The target was recombination endonuclease VII.

Target sequence: MKTCTRCKQSKPDSAFWIDRRRNKLKSVCKECSPAQAREWRARNPGFEKERYQREKVAVRERHLIRKYGVTLADYDAMLAAQEGKCAICLAPEATQFKGVLHVDHCHATGAVRGLLCRGCNHMLGVVGDDPTKLLRAVAYLKGPQVAAEVIGAYLDVRGAA

Starting binder sequence: SKEATREAIELLEKLLEIDKMQFDAEVALMKRKGEDYSEKLKEYEEQKARIEKKIEERKKRLQ

Co-folded model of the target and the binder:
Amino acid sequence: MKTCTRCKQSKPDSAFWIDRRRNKLKSVCKECSPAQAREWRARNPGFEKERYQREKVAVRERHLIRKYGVTLADYDAMLAAQEGKCAICLAPEATQFKGVLHVDHCHATGAVRGLLCRGCNHMLGVVGDDPTKLLRAVAYLKGPQVAAEVIGAYLDVRGAA
Amino acid sequence: SKEATREAIELLEKLLEIDKMQFDAEVALMKRKGEDYSEKLKEYEEQKARIEKKIEERKKRLQ
Repeated sequence: MKTCTRCKQSKPDSAFWIDRRRNKLKSVCKECSPAQAREWRARNPGFEKERYQREKVAVRERHLIRKYGVTLADYDAMLAAQEGKCAICLAPEATQFKGVLHVDHCHATGAVRGLLCRGCNHMLGVVGDDPTKLLRAVAYLKGPQVAAEVIGAYLDVRGAA
Repeated sequence: SKEATREAIELLEKLLEIDKMQFDAEVALMKRKGEDYSEKLKEYEEQKARIEKKIEERKKRLQ
């Protein structure tokens, strides 16, 4: 015997669903439950979409922390410093798959270097972070006269560091 | 040749841009973690000055 908080009628316990989290009968009877749920949804448009977005964000942050040791706030700070763009090719984050850039890190030290589009991140992986392989590609694409000056300029500023 | 010199200038200018963007991102993360970035800043400024000097030298060749 329990009184429904919506219709105010005293009803047997069998007229109420079990709230397993609280180990109690629910406060609204089985007859009132559908109407109360409809009224709640009418008062709360977009609740399920908002919940889905919060869960998606939480999953992404746990992934970033586990893999790179960075929070979403850390990611957003780097993104702002990069003006919303890939650090190499300047492609905007907004144009990327799922609207996000990849976190790049030095495999030898674990240090996070910045945010890259998928293409630039993959390119570094293919060349194994080896600048010499990238210089060979420059020589191939530019031909000998331009490549000699360009590679010389690169080594002049990078080889001394 | 003047064409090769222009291409080298373009590379050096792109290196400045890449270095700045990477530096800004790394420092932004270091600041959030409370880490000292003074050595990173020094390295960045030395590299920037070296590149700027080489750009100016090459620009004089084109004049």

All structures and binding effects here were computed rather than measured, and they may be mistaken.

## Mutant 1: A4W + R50Q + I51L + R58H

A4W + R50Q + I51L + R58H scored below the parent sequence, which at this point was the starting design. In the binder's first helix, Ala4 had rested against the target's Val146 and Glu149, whereas tryptophan lay against Gln145 and Val146. In the second helix, Gln50 and Leu51 still touched target Val157, but the hydrogen bond from Arg50 to its backbone was gone. His58 offered target Glu149 a hydrogen bond in place of a salt bridge, and binder Glu7 lost its salt bridge to target Lys142. Weaker polar anchoring may explain the result, though no single substitution could be blamed.

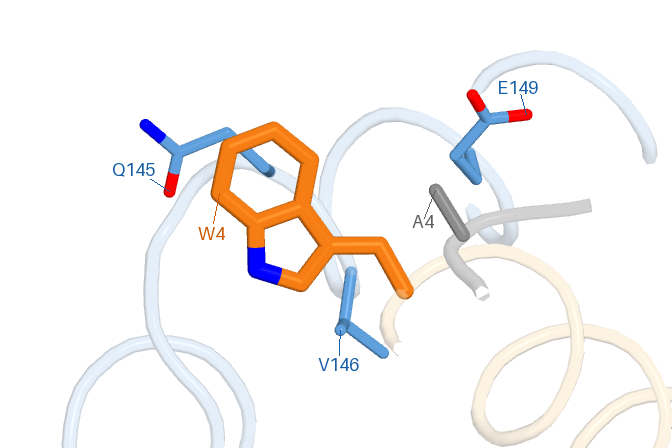
The A4W site with target Gln145, Val146 and Glu149; close-ups show the old side chain in gray, the new one in orange and target residues in blue. Throughout, dashed lines are the polar contacts of just the one model drawn; the text follows the consensus of the predictions, so the two can differ.

## Mutant 2: R32K

R32K was predicted to be harmful. Arg32, in the first helix, had lain along the target's Ala73, Asp74 and Ala77 and formed a salt bridge with Asp74. The lysine mutant could not be placed reliably on the target. Lysine keeps the positive charge, so arginine's longer reach and broad, hydrogen-bonding guanidinium group probably mattered too.

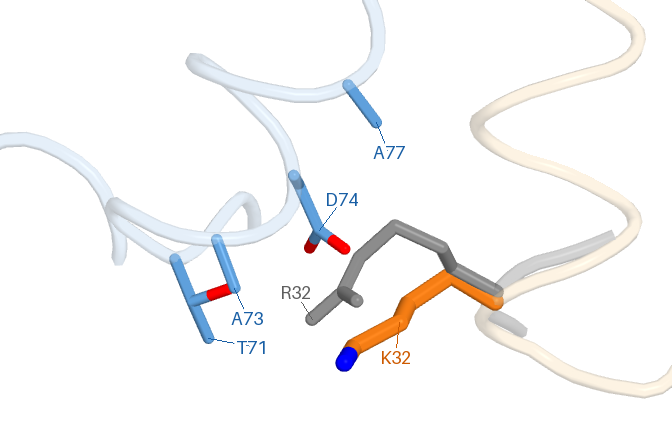
R32K beside target Thr71, Ala73, Asp74 and Ala77.

## Mutant 3: D19T

The calculation disfavored D19T. Asp19 of the first helix had formed a salt bridge with target Arg158, while the neutral threonine found no lasting partner. Contacts also shifted along the second helix, where binder Gln47 lost its hydrogen bond to the backbone of target Val157. Losing the charge pair was the simplest explanation.

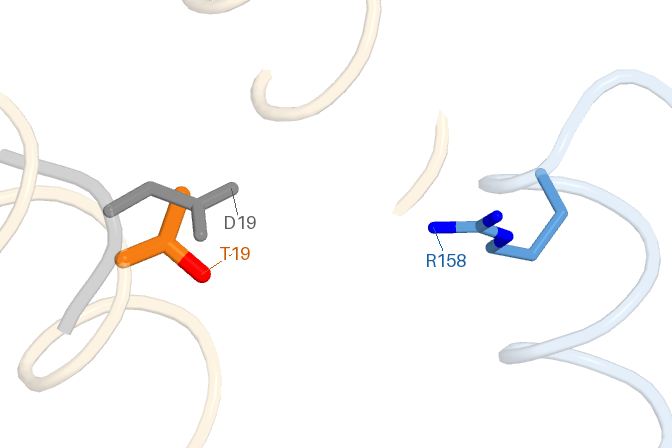
D19T and target Arg158.

## Mutant 4: A28I

A28I was predicted to be harmless, but brought no gain, and Ala28 stayed. Both side chains met target Ala77 from the first helix. The bulkier isoleucine picked up no new partner, and two nearby contacts lapsed: binder Ala25 with target Gln82, and binder Arg32 with Ala77. The site seemed to have room for extra hydrophobic bulk without rewarding it.

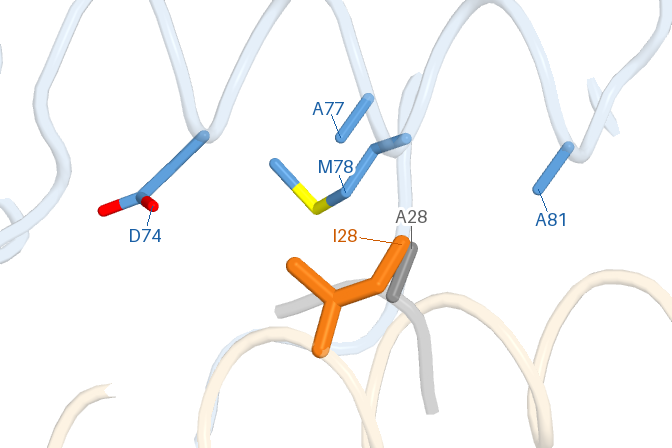
A28I among target Asp74, Ala77, Met78 and Ala81.

## Mutant 5: A8L + L12V + R32Y + Q47K

A8L + L12V + R32Y + Q47K scored far below the parent sequence. Binder Ala8 had sat against target Glu149, Leu12 had covered Ala153 and Val157, and Gln47 had hydrogen-bonded to the Val157 backbone. The mutant's position on the target was too uncertain to read new contacts. Tyrosine could not reproduce the Arg32 salt bridge to target Asp74, a plausible cost given R32K, but the other three substitutions may have contributed.

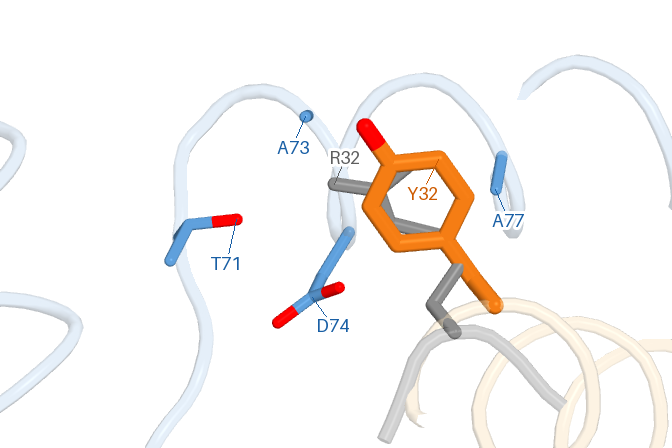
The R32Y site with target Thr71, Ala73, Asp74 and Ala77.

## Mutant 6: E17G

E17G was computed to be neutral and was not kept. Glu17, in the first helix, had only grazed target Leu90, and glycine made no persistent contact. Binder Gln47 gained some packing against target Arg158. Glycine usually destabilizes a helix, yet no net penalty appeared, suggesting that this peripheral side chain contributed little.

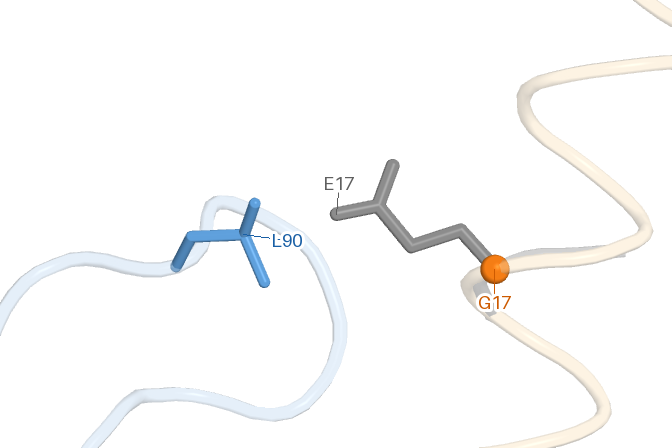
E17G next to target Leu90.

## Mutant 7: A4D + E7D + R50N + R58K

A4D + E7D + R50N + R58K was computed to be unfavorable, and no dependable binding arrangement emerged. In the parent sequence, Ala4 and Glu7 had touched target Val146, with Glu7 also pairing with Lys142, while Arg50 and Arg58 had reached the target's Val157 and Glu149. Asp4 would bring a negative charge close to Glu149, and the other three substitutions all shortened polar side chains. Repulsion and lost reach were both possible causes, but they could not be separated.

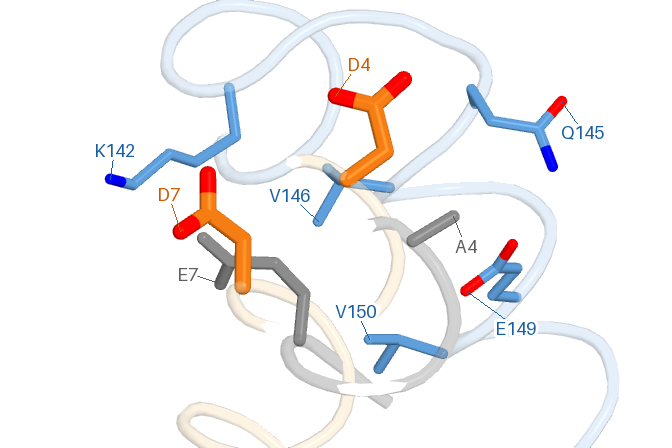
E7D and A4D near target Lys142, Gln145, Val146, Glu149 and Val150.

## Mutant 8: L29F

L29F was strongly disfavored by the calculation. Leu29 of the first helix had nestled among the target's Val70, Asp74, Met78 and Val112, a largely hydrophobic pocket. With phenylalanine, the model no longer settled on a clear complex. Since phenylalanine is also hydrophobic, the likely problem was shape: a larger, rigid ring in a space suited to leucine.

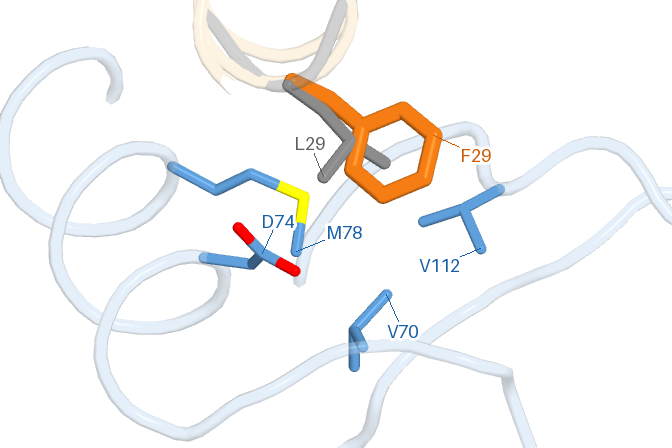
L29F laid onto the earlier design's pose, with target Val70, Asp74, Met78 and Val112.

## Mutant 9: L11G

L11G scored about level with the parent sequence, so Leu11 was retained. This first-helix leucine had leaned on target Val150 and Tyr154. Glycine gave up both contacts and nothing replaced them, so the contacts did not explain the tolerance. A hydrophobic contact seen in a model need not be one the interface depends on.

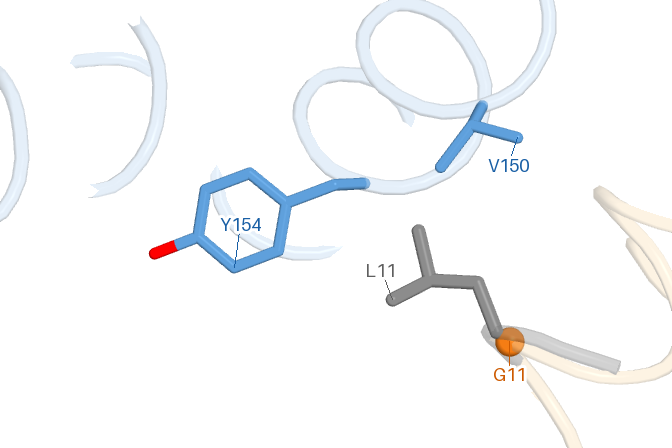
L11G opposite target Val150 and Tyr154.

## Mutant 10: A8M + L11K + E17Q + D19Q

A8M + L11K + E17Q + D19Q was predicted to be harmful. The mutant's placement was uncertain, leaving only the old contacts to reason from. Methionine added bulk where Ala8 had met target Glu149, lysine put a charge where Leu11 had met Val150 and Tyr154, and Gln17 altered a marginal contact with Leu90. Gln19 lacked the charge that had paired with target Arg158. That loss echoed D19T, although its share of the effect was unknown.

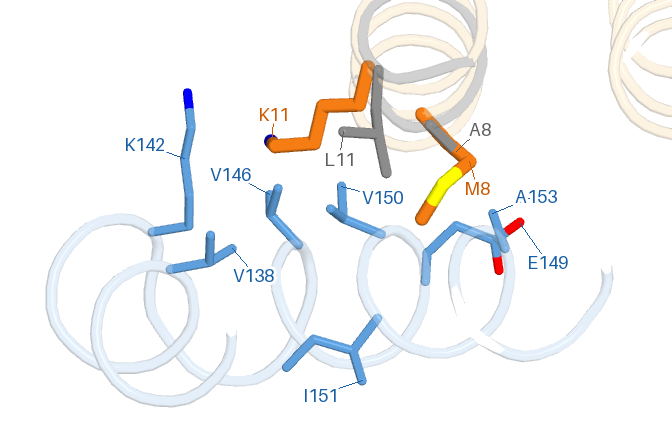
A8M and L11K laid onto the earlier design's pose, with target Val138, Lys142, Val146, Glu149, Val150, Ile151 and Ala153.

## Mutant 11: M21V + D24M + L29Y + Q47F

M21V + D24M + L29Y + Q47F was computed to be highly unfavorable, with no trustworthy model of the complex. Binder Met21 had contacted the target's Gln82, Ala87 and Leu90, and Asp24 had touched Ala81. Tyr29 again brought an aromatic ring to the pocket around target Val70 and Met78, while the Phe47 side chain could not hydrogen-bond to the Val157 backbone. L29F made position 29 a natural suspect, without clearing the others.

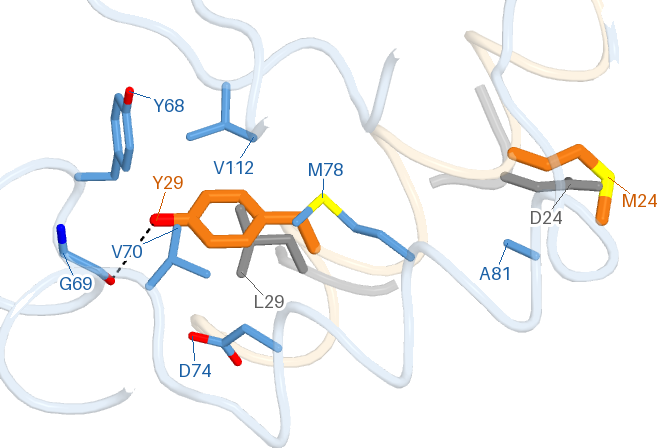
L29Y and D24M with target Tyr68, Gly69, Val70, Asp74, Met78, Ala81 and Val112.

## Mutant 12: L29E

L29E fell far below the parent sequence in the calculation, and its binding mode was unresolved. In the leucine's place, glutamate would bury a carboxylate against the target's Val70, Met78 and Val112, next to the like-charged Asp74. Together with L29F, this suggested that the pocket required both a nonpolar side chain and the appropriate shape.

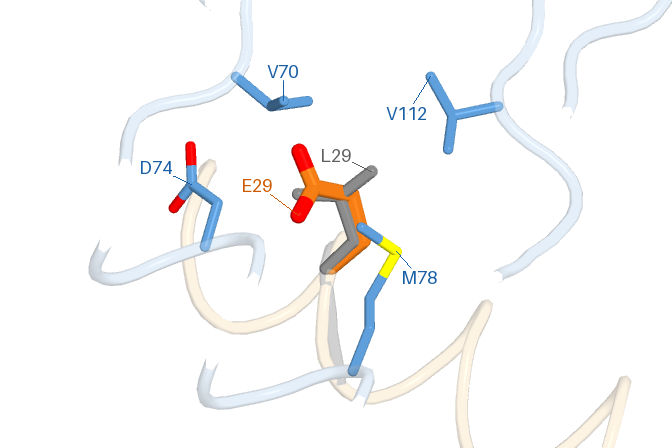
L29E laid onto the earlier design's pose, with target Val70, Asp74, Met78 and Val112.

## Mutant 13: E26D

E26D was predicted to be very harmful. Glu26, in the first helix, had only brushed the target's Val112 and Arg113, yet with aspartate the binder had no well-defined position. Such faint contacts did not account for so large an effect. The shorter side chain may have held its charge where water could not easily reach it, and aspartate is also a poorer helix former.

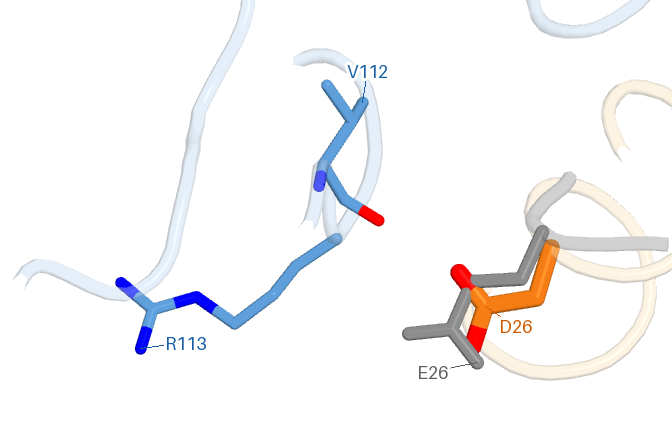
E26D beside target Val112 and Arg113.

## Mutant 14: Q47N

The calculation went against Q47N. Gln47, in the second helix, had hydrogen-bonded to the backbone of target Val157, whereas asparagine merely touched that residue. Other contacts loosened too, including the salt bridge from binder Glu7 to target Lys142. Asparagine carries the same amide on a chain one carbon shorter, so it probably fell short of the backbone.

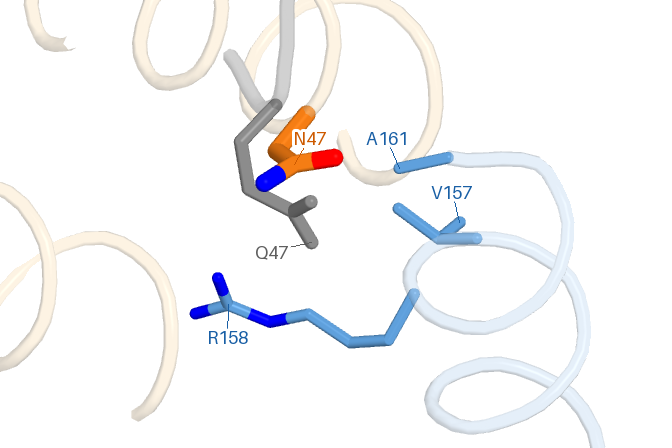
Q47N near target Val157, Arg158 and Ala161.

## Mutant 15: L11E

L11E was computed to be unfavorable, and the mutant could not be positioned with any certainty. Glutamate replaced the leucine that had faced target Val150 and Tyr154. Because glycine had been tolerated here, lost packing was an unlikely cause. More probably, a charge was costly against this nonpolar surface, which was also consistent with the mutant containing L11K.

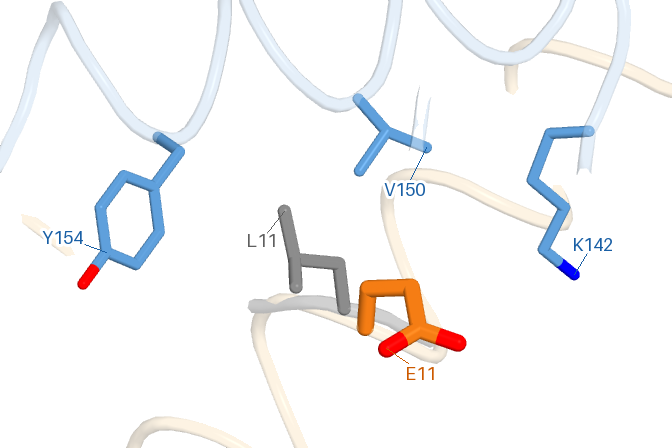
L11E with target Lys142, Val150 and Tyr154.

## Mutant 16: K33Q

K33Q was predicted to be helpful, and this mutant became the parent sequence. Near the end of the first helix, both lysine and glutamine hydrogen-bonded to the backbone of Gly69 in a target loop. Two small contacts were lost, from binder Asp24 to target Ala81 and from binder Ala25 to target Met78, so the contacts alone did not explain the gain. A neutral amide may have made the same bond at a lower cost in shedding water.

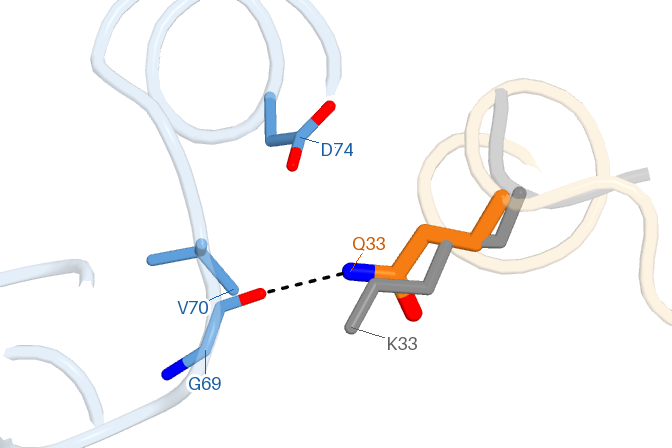
K33Q with target Gly69, Val70 and Asp74.

## Mutant 17: E26Q

E26Q was favored by the calculation and was carried forward alongside K33Q. Where glutamate had hardly engaged target Val112 and Arg113, glutamine lay against Arg113 and hydrogen-bonded to its backbone in a target strand. Binder Ala25 also regained its contact with target Met78. An amide can donate a hydrogen bond to a backbone carbonyl, which a carboxylate cannot. With E26D, this suggested that the site suited a long, neutral donor better than an acid, despite the neighboring arginine.

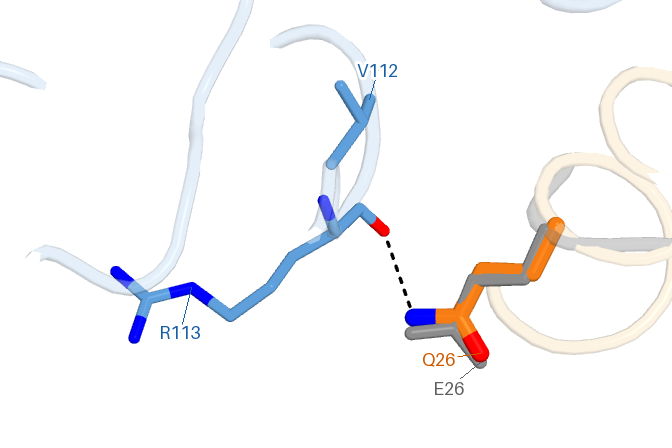
E26Q beside target Val112 and Arg113.

## Mutant 18: I18V + M21T + K53R + R58K

I18V + M21T + K53R + R58K scored above the parent sequence, and all four substitutions were adopted. In the first helix, Val18 lightly touched the target's Ala87 and Ile88, where isoleucine had grazed only Ala87, and Thr21 kept methionine's contacts with Gln82, Ala87 and Leu90. In the second helix, neither side chain at position 53 held on to the target. Lys58 preserved the salt bridge to target Glu149 but gave up Ala153 and a salt bridge to Asp156, with which binder Lys54 now paired.

Binder Glu17 and Asp24 also gained packing on target Leu90 and Ala81, respectively. The smaller residues at 18 and 21 may have let the helix settle closer, but none of the four was tested alone. R58K had also appeared in the unfavorable mutant 7, a reminder that a combined result says little about each part.

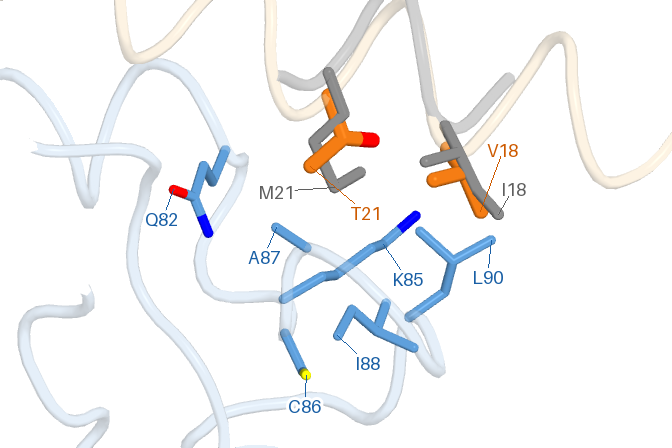
M21T and I18V with target Gln82, Lys85, Cys86, Ala87, Ile88 and Leu90.

## Mutant 19: R61H

R61H was predicted to make little difference and was left out. Arg61, near the end of the second helix, had formed a salt bridge with target Glu149, while histidine made no stable contact. Binder Lys58 also paired with Glu149, which may have made a second salt bridge dispensable.

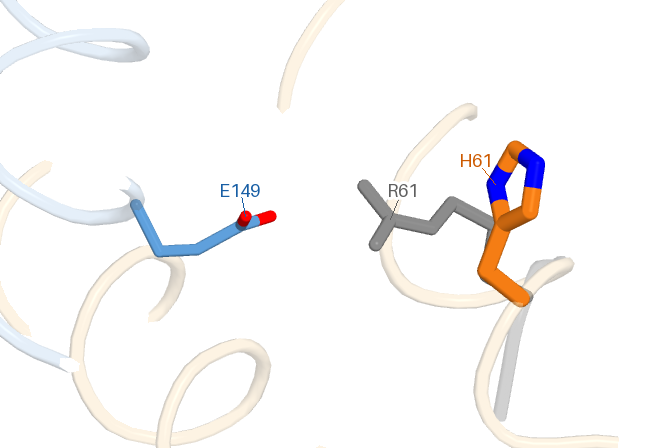
R61H and target Glu149.

## What the predictions favored

The best design was mutant 18, carrying I18V + M21T + E26Q + K33Q + K53R + R58K. It scored far above the starting design, and its interface was predicted with confidence.

Final binder sequence: SKEATREAIELLEKLLEVDKTQFDAQVALMKRQGEDYSEKLKEYEEQKARIERKIEEKKKRLQ

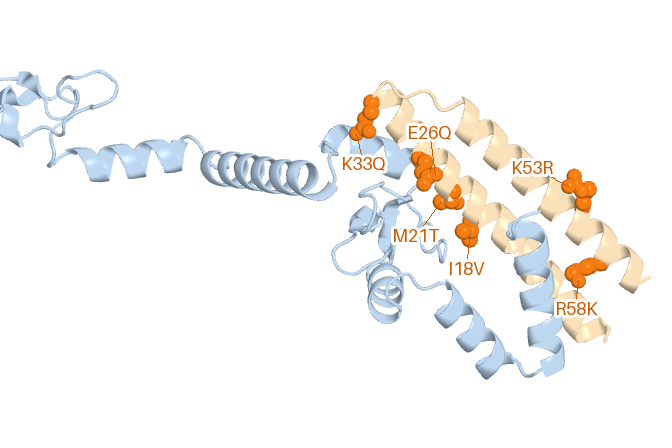
The final complex, with the target in pale blue, the binder in pale orange and side chains that differ from the start as orange spheres.

The predictions favored a binder anchored by Leu29 in the pocket formed by the target's Val70, Asp74, Met78 and Val112. Around that anchor they preferred neutral glutamines at binder positions 26 and 33, which bonded to the backbones of target Arg113 and Gly69; in the final model, Gln33 also reached Asp74. Binder Arg32 supplied the preferred salt bridge to Asp74.

Toward the target's C-terminal end, the calculation favored binder Asp19 opposite Arg158 and the full length of binder Gln47 for the Val157 backbone. Binder Leu12 and Ile51 packed against Val157, and Lys54 and Lys58 paired with target Asp156 and Glu149, though none of these was tested singly. Val18 and Thr21 were supported only as part of a group. Binder positions 17, 28 and 61 each tolerated a substitution, and position 11 tolerated losing its side chain.

The changes to avoid, according to the predictions, were an aromatic ring or an acid at binder position 29, aspartate at 26, glutamate at 11, loss of the negative charge at 19, and shorter look-alikes of Arg32 and Gln47.